A binder for this site must cover a largely nonpolar patch on the helices of a DUF2383 domain-containing protein from Hyphomicrobiales, while accommodating the charged and polar side chains around it. Burying hydrocarbon is favorable if the shapes fit, whereas burying a polar group without a partner costs energy.

The target sequence is: MAADSLKTLHTSLIDARNGYQEAAGDAETPALKTLFAEMIALKERDHAELHDALRRMGETPDESGSFMSTVHQTVIRVRSAVTGLGTNALPSFVSGEEQILSQYDEALKDCAGDAATAATLRQQRETLLAKIAQMKQLAA

The starting design, an 81-residue minibinder, is: MSFAEEIKSMSPDELQRLFEKLKKDGSPEAQEKKALIINEVASRYLKAKEPKKLKAFLKTAKNFNPFFMAYLLALVDKILQ

Modelled complex:
């Protein structure tokens, strides 16, 4: 159903925003700090637009994401063994973004009959593709 | 005995098999169990100084929470440098 795939994407955008917020504290270089700040802002804007789309569908958007206290404890544990992140970490983030790209594709298929939502999804997807390319260039 | 206590007695192979058994179950209960397994595996492999094994496990868990798993993999890659 269109609402289900859009909810999945919405949750993934919130998870990504939260992940970049955590990672920003680990960033070793100004270029990486700037990139992570840009990704935080992008995910904030994009998930808010999907919140509005879900509300128009009669849904009650869940803003908590899939984050759990156990997930946060795992992050803390692994991060305690690390001195920071350089640009060589970006391929892993690109992998996560490519999975979100697949979720955009699924949501576009399911929302084909909703022109306003489809237009929003296409614009967000195009912006994400540009950011993925930027991340890949910075990782090189 | 709680699930968190039960998994502490399991071998790494048993934990991997249990994670695979739960993999496609998206219920809140199964999601919490998967998160607990990931936390226990991370604890053990970091304590044992085996980050390569941790990386291998996290790759099998990618779909649990794709962005969170990507972040954890980035951290583990830094450990492996």

All structures and binding effects described here are computed predictions, not laboratory measurements. The binder meets the target mainly through its helices 3 and 5. Every change is made to the binder, and each trial is compared with the baseline, the best design up to that point.

## Trial 1: positions 46 and 76

With L46→Q and V76→F, predicted affinity falls far below the baseline. L46 in helix 3 originally rests against target R77 and V78, while V76 in helix 5 only grazes V78. The variant yields no reliable model of the complex. Lost nonpolar contact or crowding by phenylalanine could be responsible, but the two cannot be separated.

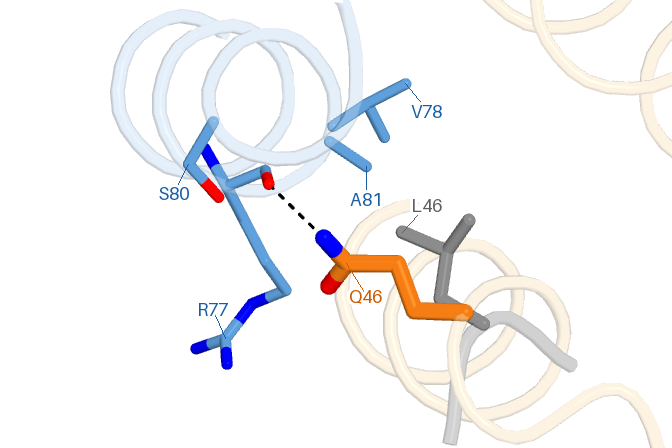
L46→Q near target R77, V78, S80 and A81, with the old side chain gray, the new one orange and target residues blue. The close-ups each come from a single predicted structure, whose polar contacts are dashed; the text follows the consensus of the predictions, so the two can differ.

## Trial 2: position 42

Introducing A42→V lowers predicted affinity. The helix 3 alanine lightly brushes target T74, R77 and V78; valine presses against T74. Its branched side chain may fit poorly here, or may suit the helix less well than alanine does.

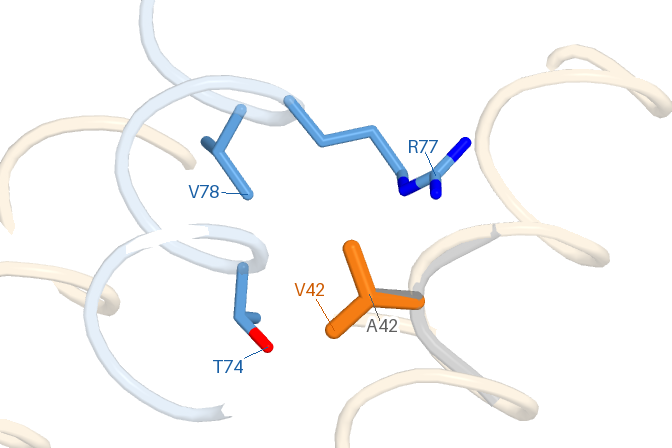
A42→V beside target T74, R77 and V78.

## Trial 3: positions 32 and 76

The pair E32→Y and V76→Y appears, in the prediction, to hurt binding severely. E32 in helix 3 supplies a hydrogen bond to target T70, and V76 lies at the margin of the interface. With the variant's placement uncertain, either losing that bond or adding aromatic bulk remains a possible cause.

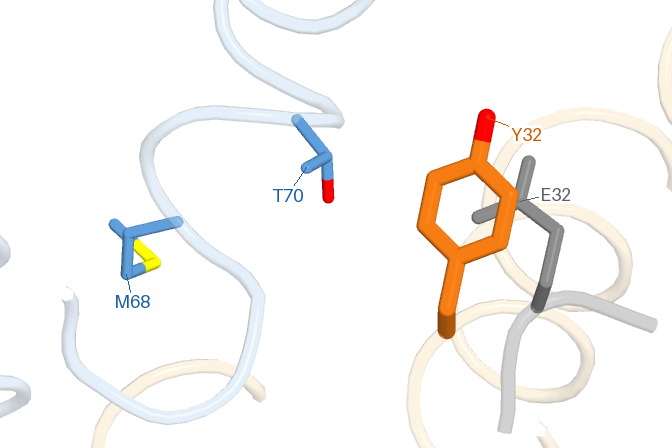
E32→Y beside target M68 and T70.

## Trial 4: positions 42 and 64

For A42→S with F64→Q, computed affinity decreases. Serine contacts target T74, but glutamine in helix 4 makes no lasting replacement for the contact between F64 and target V71. Binder I38 now reaches V71, while the hydrogen bonds from binder E32 to target T70 and binder N39 to target R77 disappear. Removing a nonpolar ring is a plausible cost, though serine may share the blame.

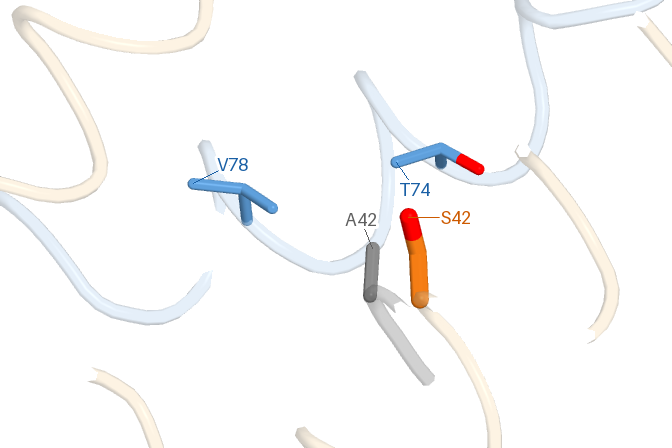
A42→S beside target T74 and V78.

## Trial 5: positions 39 and 76

Introducing N39→I and V76→I sharply lowers predicted affinity. N39 in helix 3 hydrogen-bonds to target T74 and R77, which an isoleucine side chain cannot do. No dependable complex emerges. Every replacement of V76 so far has accompanied such a result, but always with a second change, so its role is unresolved.

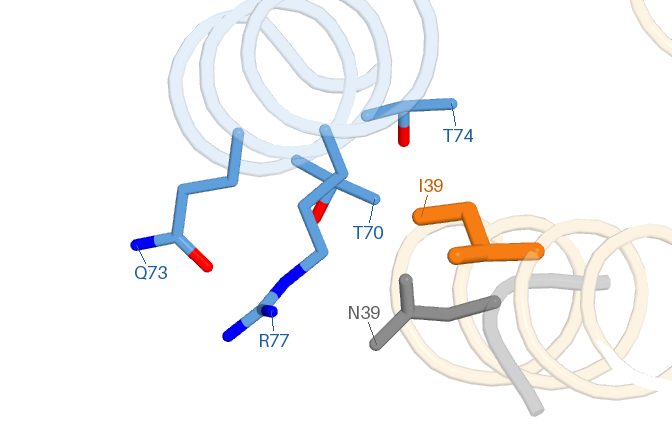
N39→I near target T70, Q73, T74 and R77.

## Trial 6: positions 31 and 74

Together, Q31→M and A74→L are predicted to hurt binding greatly. Q31 in helix 3 scarcely reaches target M68, whereas A74 in helix 5 sits against target A89 and F93. Leucine may be too large for that space, although the variant cannot be placed well enough to tell.

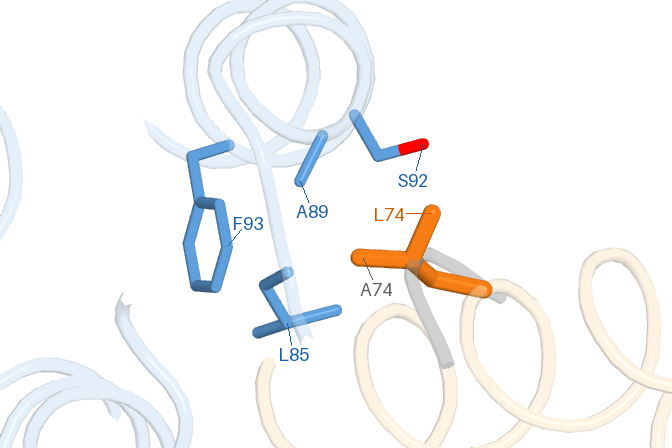
A74→L near target L85, A89, S92 and F93.

## Trial 7: position 67

With F67→I, predicted affinity rises far above the baseline. This helix 5 position lies among target A16, G19, Y20, F93, G96 and E97. Isoleucine keeps those neighbors and adds I100. Nearby, binder N65, P66 and A70 gain contacts with target D15, G96 and F93, respectively.

Because glycines have no side chain, they leave a hollow in the target surface. A compact aliphatic group probably fits it better than a flat ring, letting the surrounding residues settle in. I67 is carried forward.

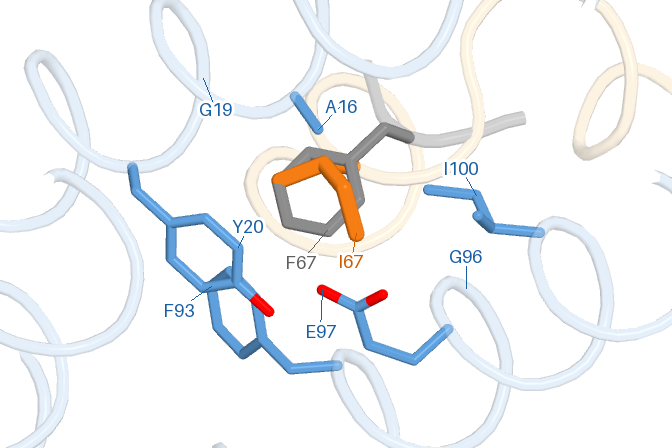
F67→I among target A16, G19, Y20, F93, G96, E97 and I100.

## Trial 8: positions 74 and 75

Introducing A74→Q and L75→E greatly lowers computed affinity. In the baseline, these helix 5 residues cover target A89 and target V78, R79 and L85, respectively. The variant has no trustworthy bound structure. Putting an amide and a charge against this mostly nonpolar surface probably strips them of water without adequate compensation.

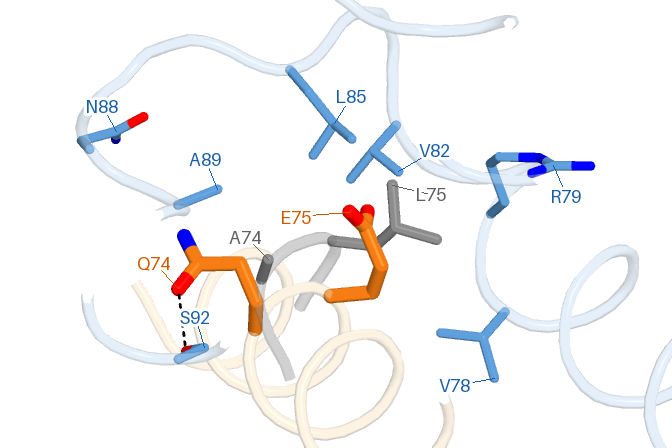
L75→E and A74→Q near target V78, R79, V82, L85 and A89.

## Trial 9: position 39

On its own, N39→Y seems binding-neutral in the prediction. Tyrosine lies along target T70, Q73 and T74 and preserves a hydrogen bond to R77. The bond to T74 is lost, as is the contact between binder S43 and target R77. Broader coverage apparently offsets these losses, and the baseline keeps asparagine.

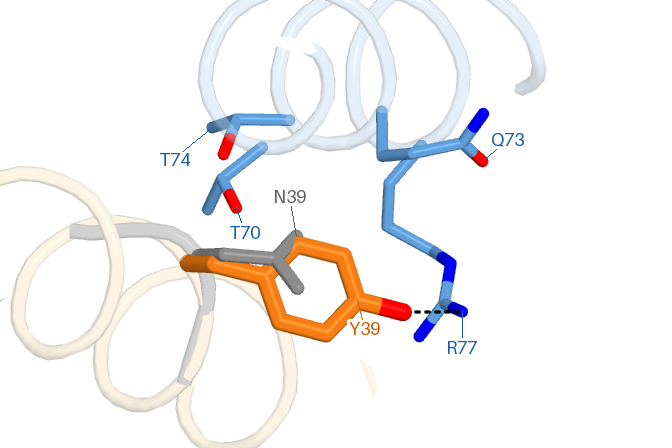
N39→Y beside target T70, Q73, T74 and R77.

## Trial 10: positions 68 and 78

For F68→I with K78→R, both in helix 5, predicted affinity increases. Isoleucine retains the ring's contacts with target G19, E22, V71 and V75, exchanging target N18 for target F67. Arginine keeps lysine's salt bridge to target E28 and contact with V82, and adds a hydrogen bond to the backbone of G84. Either a better nonpolar fit or the extra bond could explain the gain. Both changes enter the baseline.

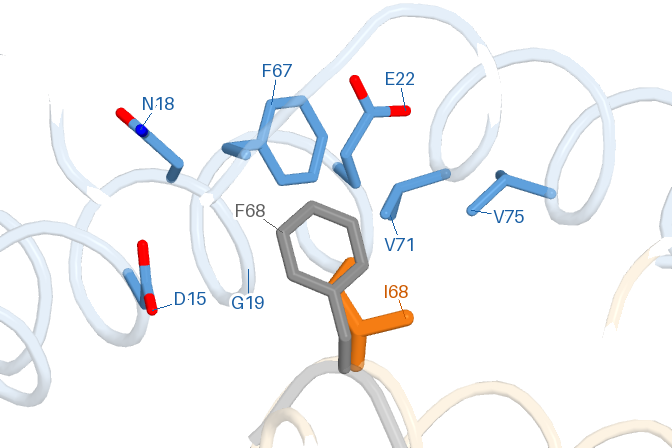
F68→I near target N18, G19, E22, F67, V71 and V75.

## Trial 11: position 67

Introducing I67→V lowers predicted affinity. Valine still touches target A16, G19, Y20 and F93, but no longer reaches G96, E97 or I100. One carbon shorter, it seems to underfill the hollow. Taken with the phenylalanine result, this suggests a preference for isoleucine's particular size and shape.

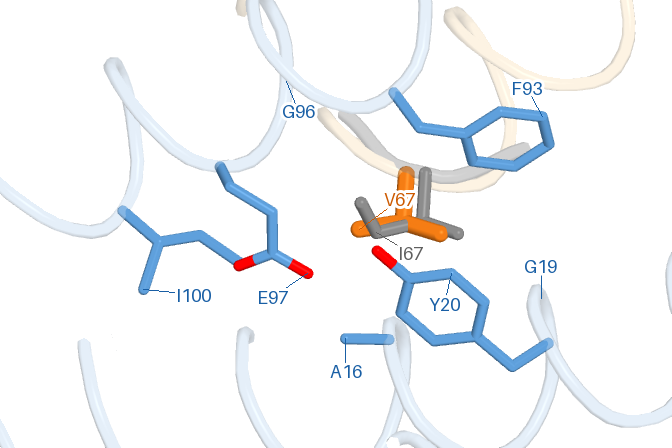
I67→V among target A16, G19, Y20, F93, G96, E97 and I100.

## Trial 12: positions 35 and 66

The combination of A35→V and P66→E is predicted to hurt binding badly. In helix 3, valine keeps target T70 and trades M68 for target F67 and V71. Glutamate retains proline's contacts with target G96 and Q99, reaches I100 and hydrogen-bonds to Q103. Binder F64 loses target V71.

These contacts do not readily explain so large a drop. Valine may displace its neighbors, or proline's rigidity may matter at the start of helix 5.

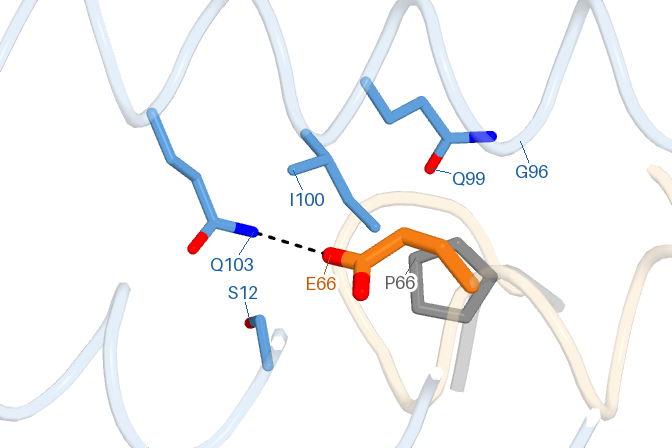
P66→E near target G96, Q99, I100 and Q103.

## Trial 13: positions 68 and 71

With I68→V and Y71→D, computed affinity decreases. Valine retains only target F67 and V71. Binder Y71, in helix 5, spans target E22, A23, R79, L85 and F93 and hydrogen-bonds to D26. Aspartate keeps just A23 and F93 and places its negative charge near D26. Repulsion and lost coverage are likely costs, although this trial alone cannot apportion them between the changes.

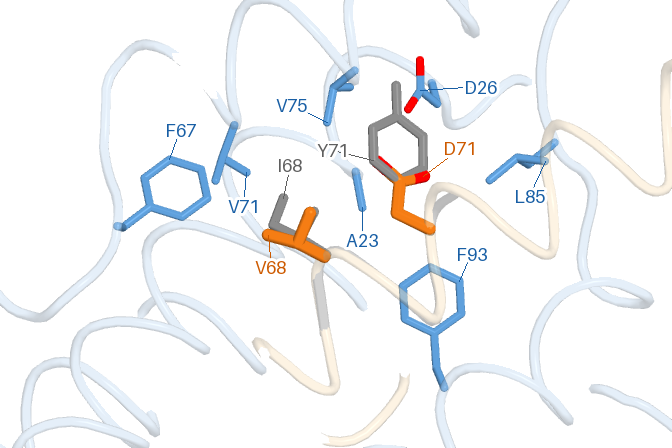
Y71→D and I68→V near target A23, D26, F67, V71 and F93.

## Trial 14: positions 70 and 78

Introducing A70→V and R78→A lowers predicted affinity by a wide margin. At position 70 in helix 5, valine keeps target S92 but exchanges F93 for G96. Alanine at 78 still touches target V82, but loses the salt bridge to E28 and the bond to the G84 backbone. Removing this polar anchor is a plausible cause, as is extra bulk at 70.

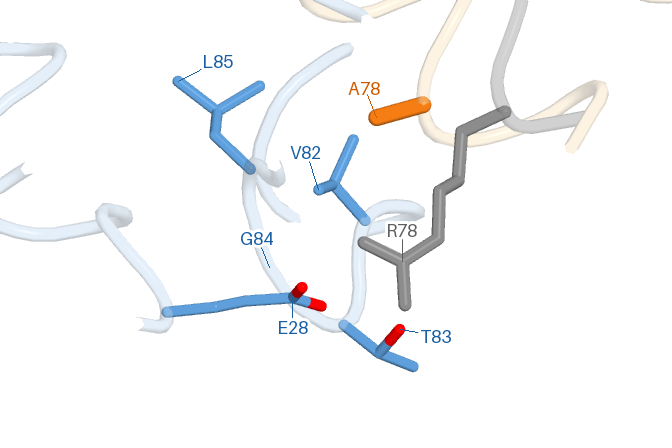
R78→A near target E28, V82, T83, G84 and L85.

## Trial 15: position 78

The reversion R78→K appears neutral for predicted binding. Lysine preserves the salt bridge to target E28 and hydrogen-bonds to the backbone of T83 and G84. Either long, positive side chain evidently serves, which points to F68→I as the likelier source of the gain in trial 10. The baseline retains arginine.

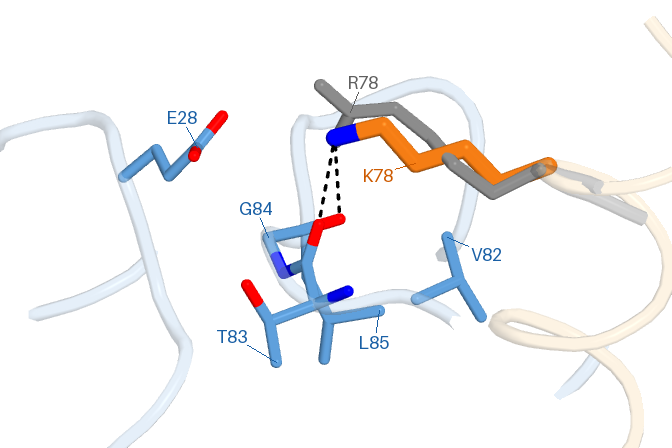
R78→K near target E28, V82, T83, G84 and L85.

## Trial 16: position 68

With I68→V alone, predicted affinity roughly matches the baseline. Valine gives up target G19, E22 and V75 but holds target F67 and V71, which apparently suffices. Position 68 thus tolerates shortening better than position 67, and Y71→D becomes the probable cause of the loss in trial 13. Isoleucine stays.

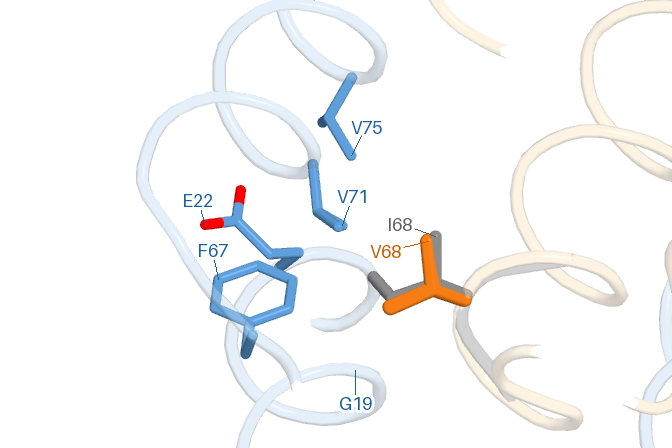
I68→V near target G19, E22, F67, V71 and V75.

## Trial 17: positions 39 and 62

Introducing N39→Y and K62→L raises predicted affinity. Tyrosine lies against target Q73 and T74, without asparagine's hydrogen bonds. In helix 4, leucine replaces lysine's hydrogen bond to target S95 with close contact along S95, G96 and Q99. Since N39→Y was neutral on an earlier baseline, leucine's added nonpolar coverage is the likelier contributor, though it is not tested alone. Both changes are carried forward.

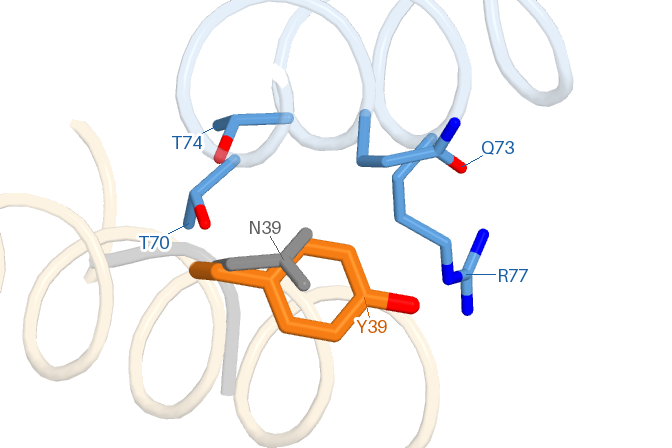
N39→Y near target T70, Q73, T74 and R77.

## Trial 18: positions 62 and 75

Together, L62→I and L75→Y are predicted to hurt binding heavily. Isoleucine keeps target G96 and Q99 but loses S95. Tyrosine gives up target V78 and T83, reaches R79, and hydrogen-bonds to D26 and the G84 backbone. The new bonds may not repay the cost of burying a hydroxyl and losing leucine's fit, but the contacts single out neither change.

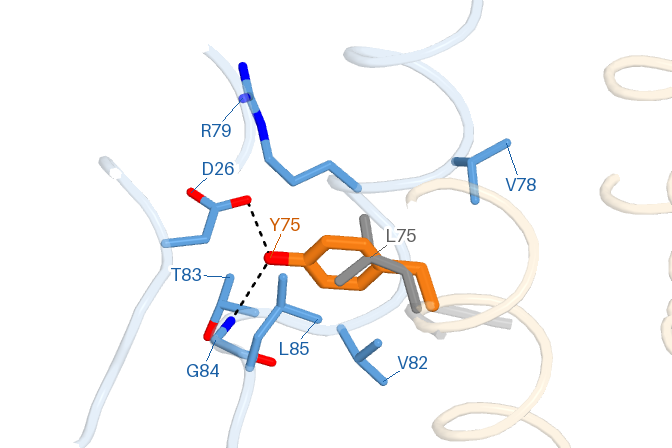
L75→Y near target D26, V78, R79, V82, G84 and L85.

## What the target asks of a binder

The best design is that of trial 17, combining N39→Y, K62→L, F67→I, F68→I and K78→R. Its interface is modelled with confidence, and its predicted binding is far stronger than that of the starting design.

Its sequence is: MSFAEEIKSMSPDELQRLFEKLKKDGSPEAQEKKALIIYEVASRYLKAKEPKKLKAFLKTALNFNPIIMAYLLALVDRILQ

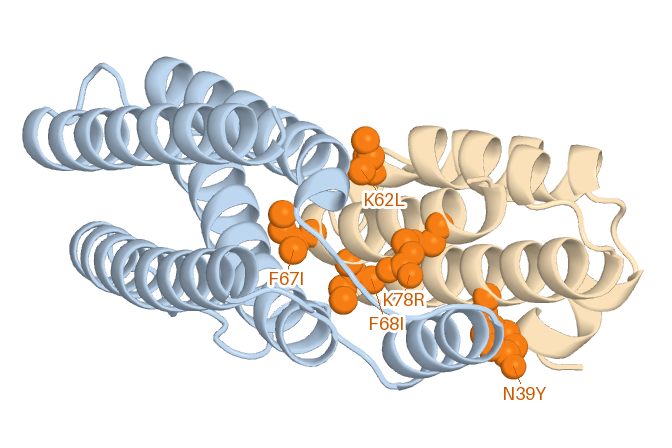
The final complex, with the target pale blue, the binder pale orange and side chains that differ from the start as orange spheres.

The predictions favor an interface centered on binder helix 5. The clearest preference is isoleucine at 67, in the hollow by target G19, F93 and G96. Position 68 takes isoleucine or valine against target F67 and V71. Tyrosine at 71 combines broad coverage with a hydrogen bond to target D26, and arginine or lysine at 78 pairs with target E28. At the edges, leucine appears useful at 62, while 39 accepts asparagine or tyrosine.

The predictions disfavor valine at binder positions 42 and 67 and, by inference, a negative charge facing target D26. Evidence from paired changes more tentatively supports keeping small alanines at 35, 70 and 74, proline at 66, and the nonpolar L46, F64, L75 and V76. Extra hydrogen bonds are a poor reason to disturb these positions, since several variants gain them yet are predicted to bind more weakly.